Engineer: The site on this target includes a single tryptophan, set among hydrophobic strand residues with arginines on one side and a run of glutamates on the other. What are we working with?

Analyst: The target is a DUF503 domain-containing protein from Acidimicrobiia, and the binder is a 70-residue minibinder. Every structure and outcome here is computed: each effect is an interface score from a structure prediction model, with no experiment behind it.

Engineer: Here are the starting sequences.
Target: MYASVLIVDLRLPLTDSLKAKRAAITPVLEGARRRHKVAVSEVGRQDDRRRSELAFATVASSEHQAREVLDAVERFVWSFPELEIVSSRRGWLEEEETS
Starting binder: VTDETEFDAFFLLFLMVEDPDVKRRLARRLLPALEEWEREDPGEPESPEEREEFRRRVRARSKLLKAALA

Backbone model:
């Protein structure tokens, strides 16, 4: 079992309220969850109407599969022209074998 | 797990996963990380209110992770 996370730091230059921000990021979070079966949430910058830090986490049977899922998620995020990806990074959780 | 943001993301994964074996495996890795951070002294001053909120959050998460390991 391999668990991995993609964390993206976004700028939303056209939003002028927290309500507009939620409307802009909701399709990203729900689309990624539905299409790629990842856990999704805003994990930082909740009080900033022009920034958002989103996390996408997955567990897979292999490291390669987990990486492919997150690669696809990152491409999906890039498909939203109203978002600017300021940076992205990945985290890794190694599983001790138990069987 | 290198920081709180990574921990939060993996904890959300832990909450979402329904398979009890996967939950247990995630908890086995997450609980030590949480306990280590609880013991570390933050470099910045914090108000008593912020410290109590942090401790409350740590206790709630620890309880859930421990239940998955039981």
């Amino acid at each position: 079992m391999y668990a991995s996370v993609l964390i993206v730091d976004l700028r939303l230059p056209l939003t002028d309220s927290l309500k507009a921000k939620r409307a802009a990021i909701t399709p990203v979070l729900e689309g990624a969850r539905r299409r790629h079966k990842v856990a999704v949430s805003e994990v930082g910058r909740q009080d900033d109407r022009r920034r958002s830090e989103l996390a996408f986490a997955t567990v897979a049977s292999s490291e390669h599969q987990a990486r492919e899922v997150l690669d696809a998620v990152e491409r999906f995020v890039w498909s939203f022209p109203e978002l600017e990806i300021v940076s992205s990074r990945r985290g890794w959780l190694e599983e001790e074998e138990t069987s | 797990v290198t920081d709180e943001t990574e921990f939060d993301a993996f904890f959300l994964l832990f909450l979402m996963v329904e398979d009890p074996d996967v939950k247990r495996r995630l908890a086995r890795r997450l609980l030590p990380a949480l306990e280590e951070w609880e013991r570390e002294d933050p470099g910045e001053p914090e108000s008593p209110e912020e410290r109590e909120e942090f401790r409350r959050r740590v206790r709630a998460r620890s309880k859930l992770l421990k239940a998955a390991l039981a």

Analyst: The tryptophan is the target's Trp92. In the starting model, binder Phe10 on helix 1 lies against it and its neighbours, including Val5 and Leu93. Binder Asp3 and Glu6 pair with the target's Arg89, while Arg28 and Arg29 on helix 2 face its Glu94 and Glu95.

Engineer: Take A9G + F10L first, neighbours on helix 1. How does that design fare?

Analyst: It is inferior by the score, so the starting design stays the baseline. Ala9 rests on the target's Val5, and Phe10 covers Ala3, Ser4, Val5, Gly91, Trp92 and Leu93. With both changed, the model finds no reliable placement. Losing the aromatic ring may matter, but the pair can't be separated here.

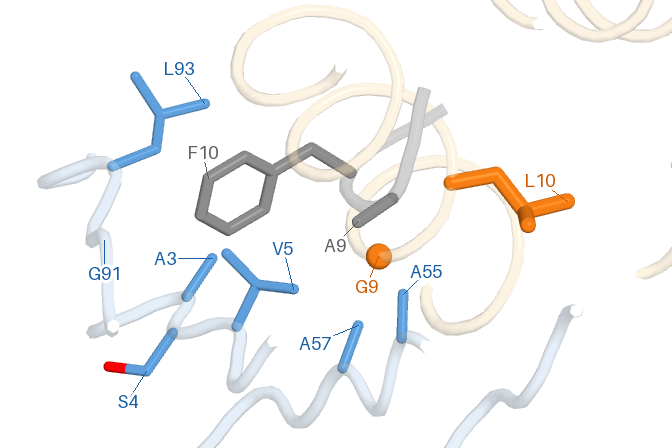
A9G + F10L, with the old side chains in gray, the new ones in orange and target residues including Val5, Gly91 and Leu93 in blue. Dashes in these pictures mark polar contacts in a single prediction; a bond that most other predictions lack is treated as absent in the text.

Engineer: Next, T5A, a single substitution near the start of helix 1.

Analyst: The modelled interaction gets stronger, and T5A joins the baseline. Thr5 touches the target's Ile7 and Val43; Ala5 keeps only Val43. A small, nonpolar side chain probably suits this hydrophobic spot better than one with a hydroxyl.

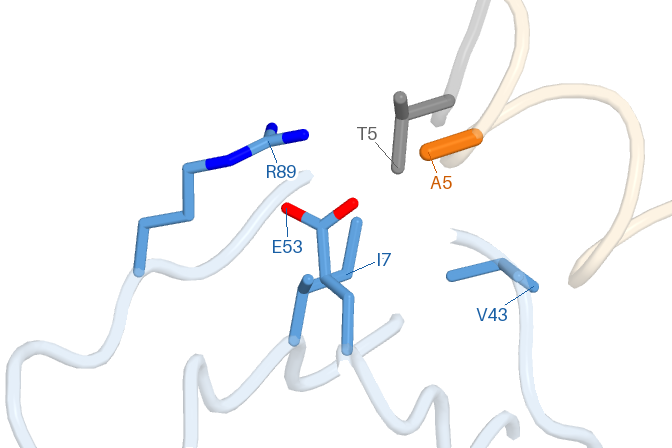
T5A, shown with the target's Ile7, Val43, Glu53 and Arg89.

Engineer: What about D8E + A9F, also on helix 1?

Analyst: That design is predicted to weaken binding severely, and it is dropped. Asp8 only grazes the target's Val43, and Ala9 sits on Val5. The new pair has no dependable pose. Phe is far bulkier than Ala, so crowding at position 9 is a plausible cause, though D8E is not ruled out.

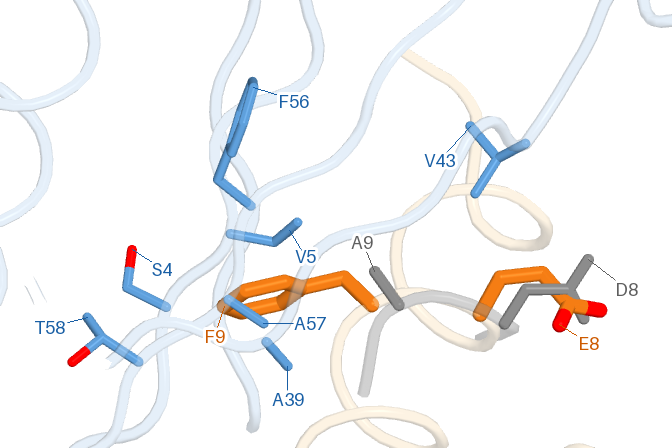
D8E + A9F, laid onto the earlier design's pose, near target residues including Val5, Val43 and Ala57.

Engineer: D3S + L26Q changes the loop before helix 1 and a position on helix 2.

Analyst: It is far inferior by the score, and the baseline stands. Asp3 forms a salt bridge with the target's Arg89, whereas Leu26 makes only light contact with Ala3 and Leu93. No trustworthy pose emerges for the variant. Serine carries no charge to offer Arg89, which may contribute, but the two substitutions are not isolated.

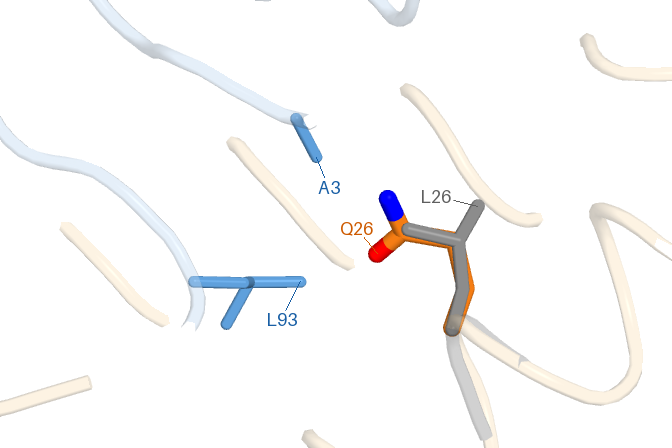
L26Q, laid onto the earlier design's pose, with the target's Ala3 and Leu93.

Engineer: And L12V + L13W, in the middle of helix 1?

Analyst: Predicted binding is impaired by a large margin, so neither is kept. Leu12 meets the target's Ser41; Leu13 nestles against Ala39, Ala57, Thr58 and Val59. The model can't place the variant confidently. Trp may be too large among those small residues, but L12V changes alongside it.

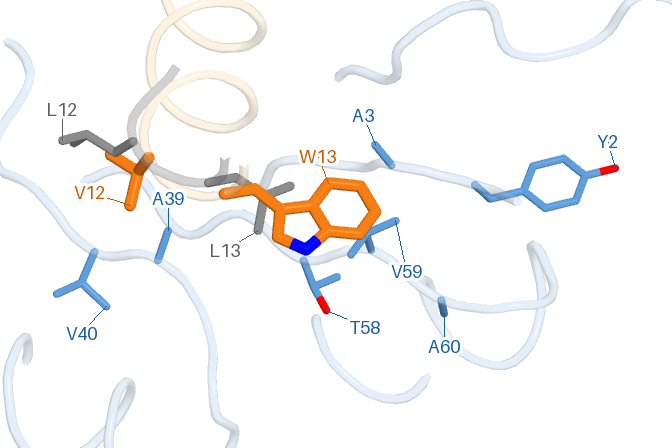
L12V + L13W, laid onto the earlier design's pose, near target residues including Ala39, Val40, Thr58 and Val59.

Engineer: F10Y + M16A keeps a ring at position 10 and trims the far end of helix 1.

Analyst: This design is predicted to weaken binding, and the baseline is unchanged. Tyr10 still lies against the target's Ala3, Ser4, Val5 and Leu93, and its side chain hydrogen-bonds to the backbone of Gly91, Trp92 and Leu93. Met16, however, covers Val38 and Ala39, and Ala16 reaches neither. The binder's Glu6 also loses its salt bridge with Arg89. The shorter side chain at 16 probably costs hydrophobic contact; whether Tyr10 helps or hurts stays open.

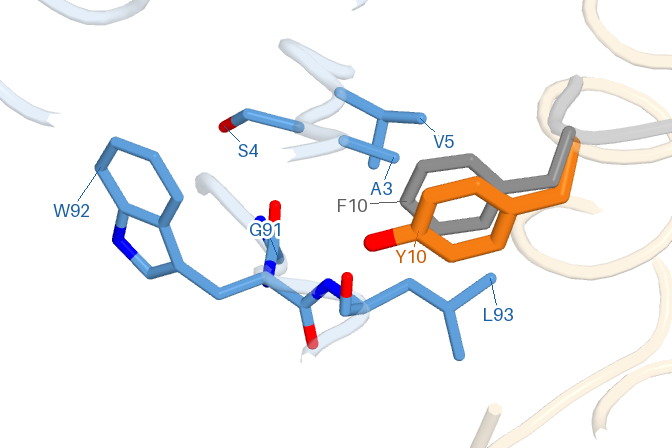
F10Y, shown with the target's Ala3, Ser4, Val5, Gly91, Trp92 and Leu93.

Engineer: Now L12V + W37F, the second at the far end of helix 2.

Analyst: This one is superior by the score, and both substitutions enter the baseline. Val12 moves its contact from the target's Ser41 to Ala39, and binder Val1 gains Leu93. Residue 37 has no lasting target contact before or after. A smaller hydrophobic side chain seems acceptable at 12, but the gain can't be assigned to either change.

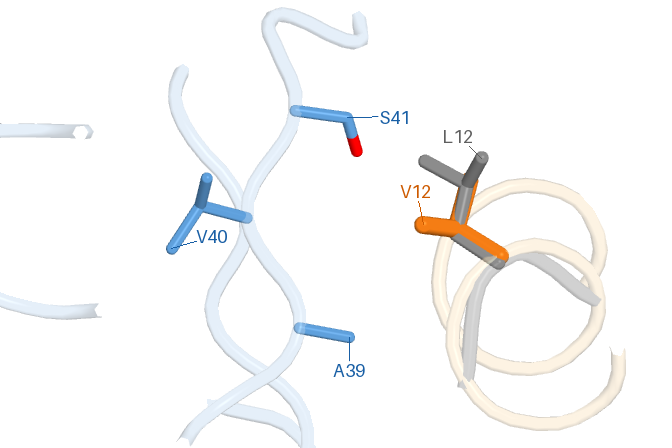
L12V, shown with the target's Ala39, Val40 and Ser41.

Engineer: A5L + F10L puts leucine at two helix 1 positions.

Analyst: The modelled interaction gets much weaker, and the pair is rejected. Ala5 sits on the target's Val43 and Phe10 on the patch around Trp92 and Leu93; the variant has no reliable pose. Leu5 adds bulk while Leu10 removes an aromatic ring, and either could be responsible.

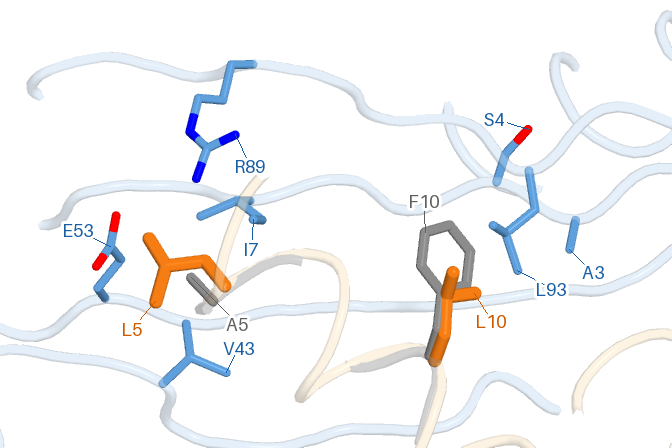
A5L + F10L, laid onto the earlier design's pose, near target residues including Val43, Arg89 and Leu93.

Engineer: V12A + R57E trims position 12 further and reverses a charge on helix 3.

Analyst: Predicted binding is essentially unchanged, so the baseline keeps Val12 and Arg57. Ala12 has only faint contact with the target's Ala39, Val40 and Ser41, and residue 57 reaches nothing in either form. Binder Arg25 gains a salt bridge with Glu95 while Val1 loses Leu93, so gains and losses may roughly cancel.

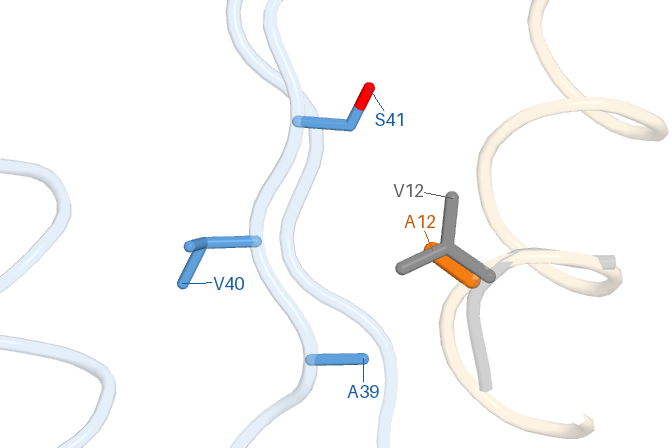
V12A, shown with the target's Ala39, Val40 and Ser41.

Engineer: V1W + D3Q alters two residues in the opening loop.

Analyst: It is inferior by the score, and the baseline holds. Val1 touches the target's Leu93 and Asp3 pairs with Arg89; neither Trp1 nor Gln3 makes a steady contact. Neutral Gln can't replace Asp's charge, a likely part of the loss, though Trp1 may share in it.

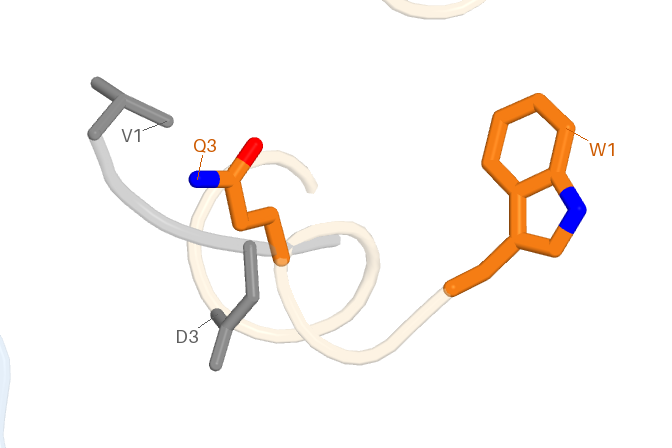
V1W + D3Q, with the old binder laid onto the new pose and no target residue close enough to be drawn.

Engineer: R25L + R29K is next, both on helix 2 by the glutamates.

Analyst: The score barely distinguishes it from the baseline, which therefore stays. Leu25 keeps the target's Met1 and adds Glu95. Lys29 keeps Leu93 and a side-chain hydrogen bond to the backbone of Glu94, but gives up contacts with Glu95 and Glu96. Keeping a positive charge at 29 probably limits the cost.

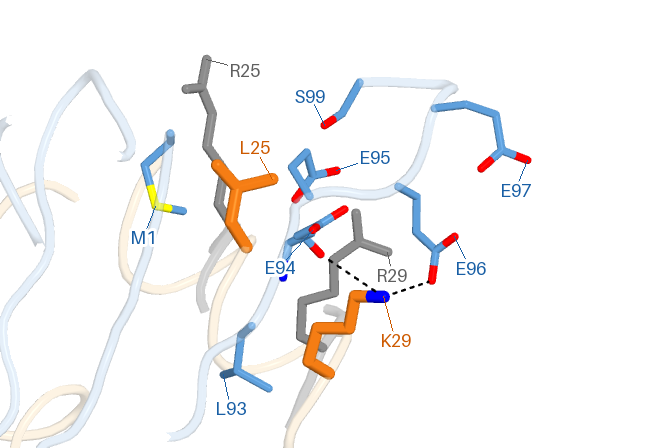
R25L + R29K, shown with target residues including Met1, Leu93, Glu94 and Glu95.

Engineer: T2L + R61Q pairs a loop position with one on helix 3.

Analyst: Binding is predicted to improve, and both substitutions are carried forward. Thr2 only brushes the target's Arg89, while Leu2 settles on Leu93, taking over as Val1 loses that residue. Greasy against greasy is a sensible match, though R61Q, which has no steady target contact, changes too.

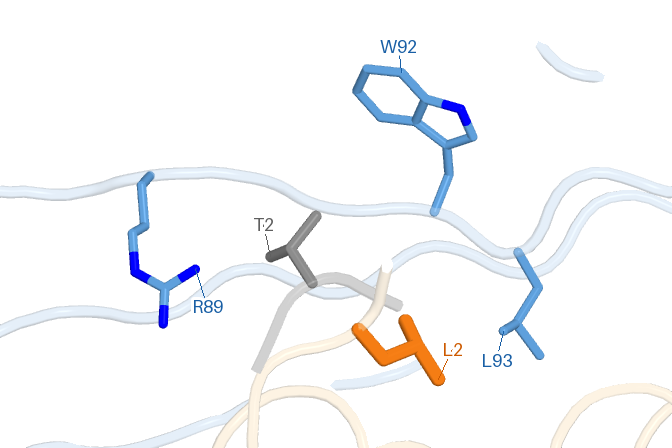
T2L, shown with the target's Arg89, Trp92 and Leu93.

Engineer: V1S + E4K + V22T changes three positions: the first residue, the start of helix 1 and helix 2.

Analyst: The design is superior by the score and becomes the baseline. Its contacts don't say why: residues 1 and 4 have no steady target contact before or after, and Thr22 stays on the target's Val59 just as Val22 does. No single substitution can take the credit.

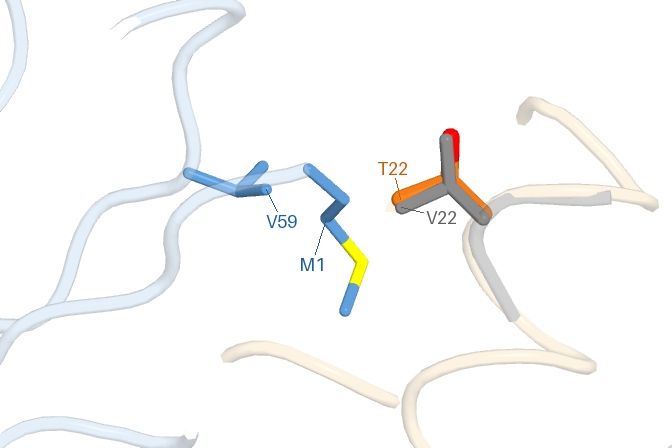
V22T, shown with the target's Met1 and Val59.

Engineer: A9G + R25E brings glycine back to position 9 and reverses the charge at 25.

Analyst: The modelled interaction gets stronger, and both are kept. Gly9, like Ala9, lies only lightly against the target's Val5, Val43, Ala55 and Ala57. Glu25 still covers Met1 but sits near Glu95, a like charge that looks unfavourable. Elsewhere, binder Glu6 gains Val5, Asp8 gains Val43 and Leu30 gains Leu93. Those added contacts may outweigh the charge clash, but the pair isn't separated.

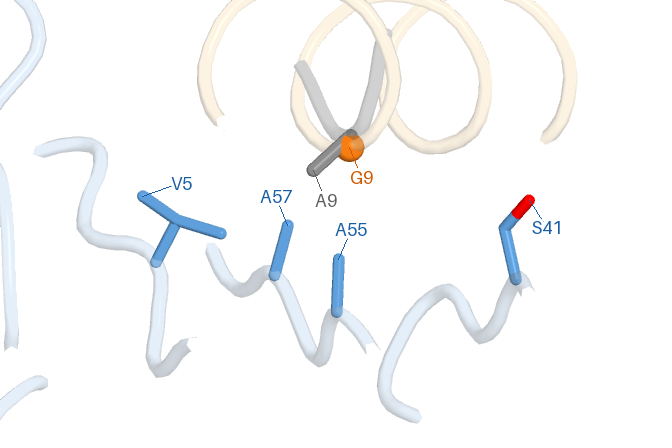
A9G, shown with the target's Val5, Ser41, Ala55 and Ala57.

Engineer: F10L now comes alone.

Analyst: It is predicted to impair binding badly, and Phe10 stays. Phe10 spans the target's Ala3, Ser4, Val5, Trp92 and Leu93; with Leu10 the model has no confident placement. Here the effect belongs to one substitution. Leucine is hydrophobic too, so the missing aromatic ring is the likely reason.

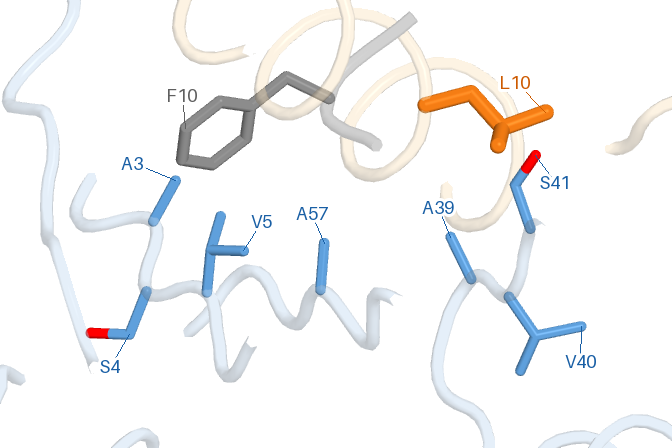
F10L, shown near target residues including Ala3, Val5, Ala39 and Ser41.

Engineer: And D3Y + F10Q, in the loop and on helix 1?

Analyst: That is far inferior by the score and leaves the baseline alone. Asp3's salt bridge with the target's Arg89 and Phe10's hydrophobic contacts both lack a dependable replacement. Tyr3 has no negative charge and Gln10 is polar, so both probably hurt, in unknown shares.

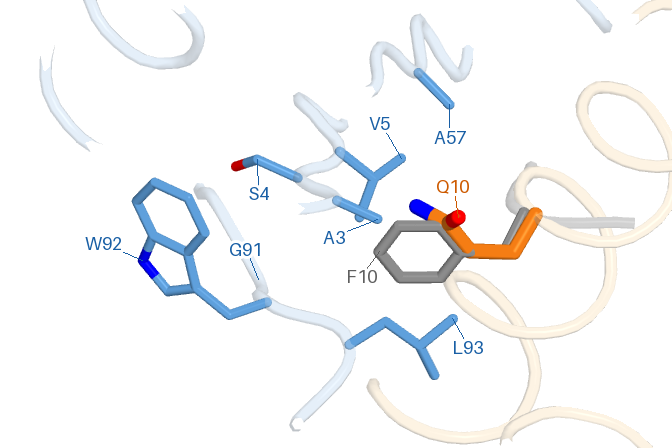
F10Q, laid onto the earlier design's pose, near target residues including Val5, Trp92 and Leu93.

Engineer: L2F + R29E changes the loop and helix 2 together.

Analyst: Predicted binding weakens greatly, and the design is set aside. Leu2 sits on the target's Leu93, but Phe2 just grazes Arg33. Arg29 touches Leu93, Glu94 and Glu95, while Glu29 holds nothing, and the whole pose shifts. A negative charge facing glutamates is a likely problem, though L2F is a second suspect.

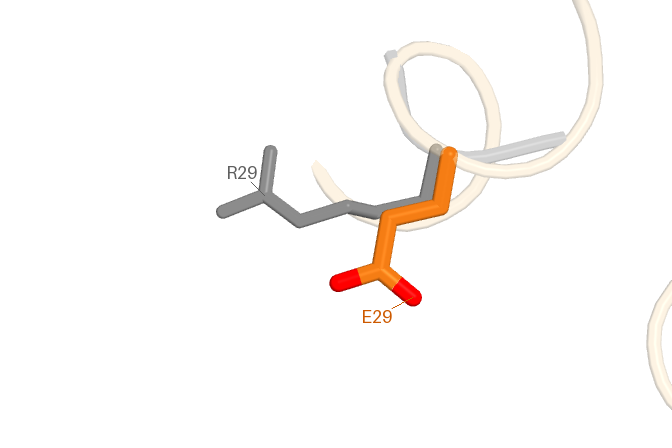
R29E, with the old binder laid onto the new pose and no target residue close enough to be drawn.

Engineer: Which design stands as the overall best?

Analyst: The one reached with A9G + R25E. It is predicted to bind far more strongly than the starting design, with a confident modelled interface.
Final binder: SLDKAEFDGFFVLFLMVEDPDTKRELARRLLPALEEFEREDPGEPESPEEREEFRRRVRAQSKLLKAALA

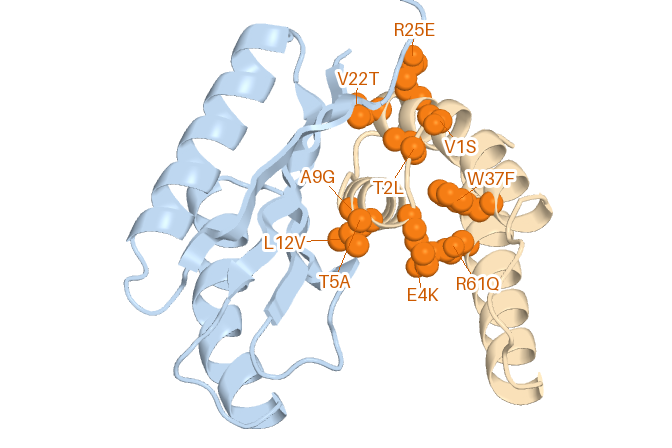
The whole final complex, with the target in pale blue, the binder in pale orange and the side chains that differ from the start as orange spheres.

Engineer: So what does this target want from a binder?

Analyst: The predictions favor Phe at position 10, against the target's Val5, Trp92 and Leu93. Leu fails there even alone; Tyr is unresolved because it came with M16A. Keep Asp at 3 for Arg89: Ser, Gln and Tyr all appear in weaker designs, though always with a partner change.

Along helix 1, keep side chains small at 5 and 9. T5A helps by itself, Gly9 is accepted, and the bulkier Leu5 and Phe9 occur only in failing pairs. Medium-sized hydrophobics suit 12 and 13, and Met suits 16. Trp13 is doubtful, especially since L12V, its partner, is later accepted.

At the edges, Leu at 2 fits the target's Leu93, and a positive charge at 29 suits its glutamates: Lys roughly holds level, while Glu appears in a much weaker design. Position 25 is more forgiving, since Arg, Leu and Glu all reach Met1. Above all, avoid losing the ring at 10, and be wary of bulk at 5 and 9 or negative charge at 29.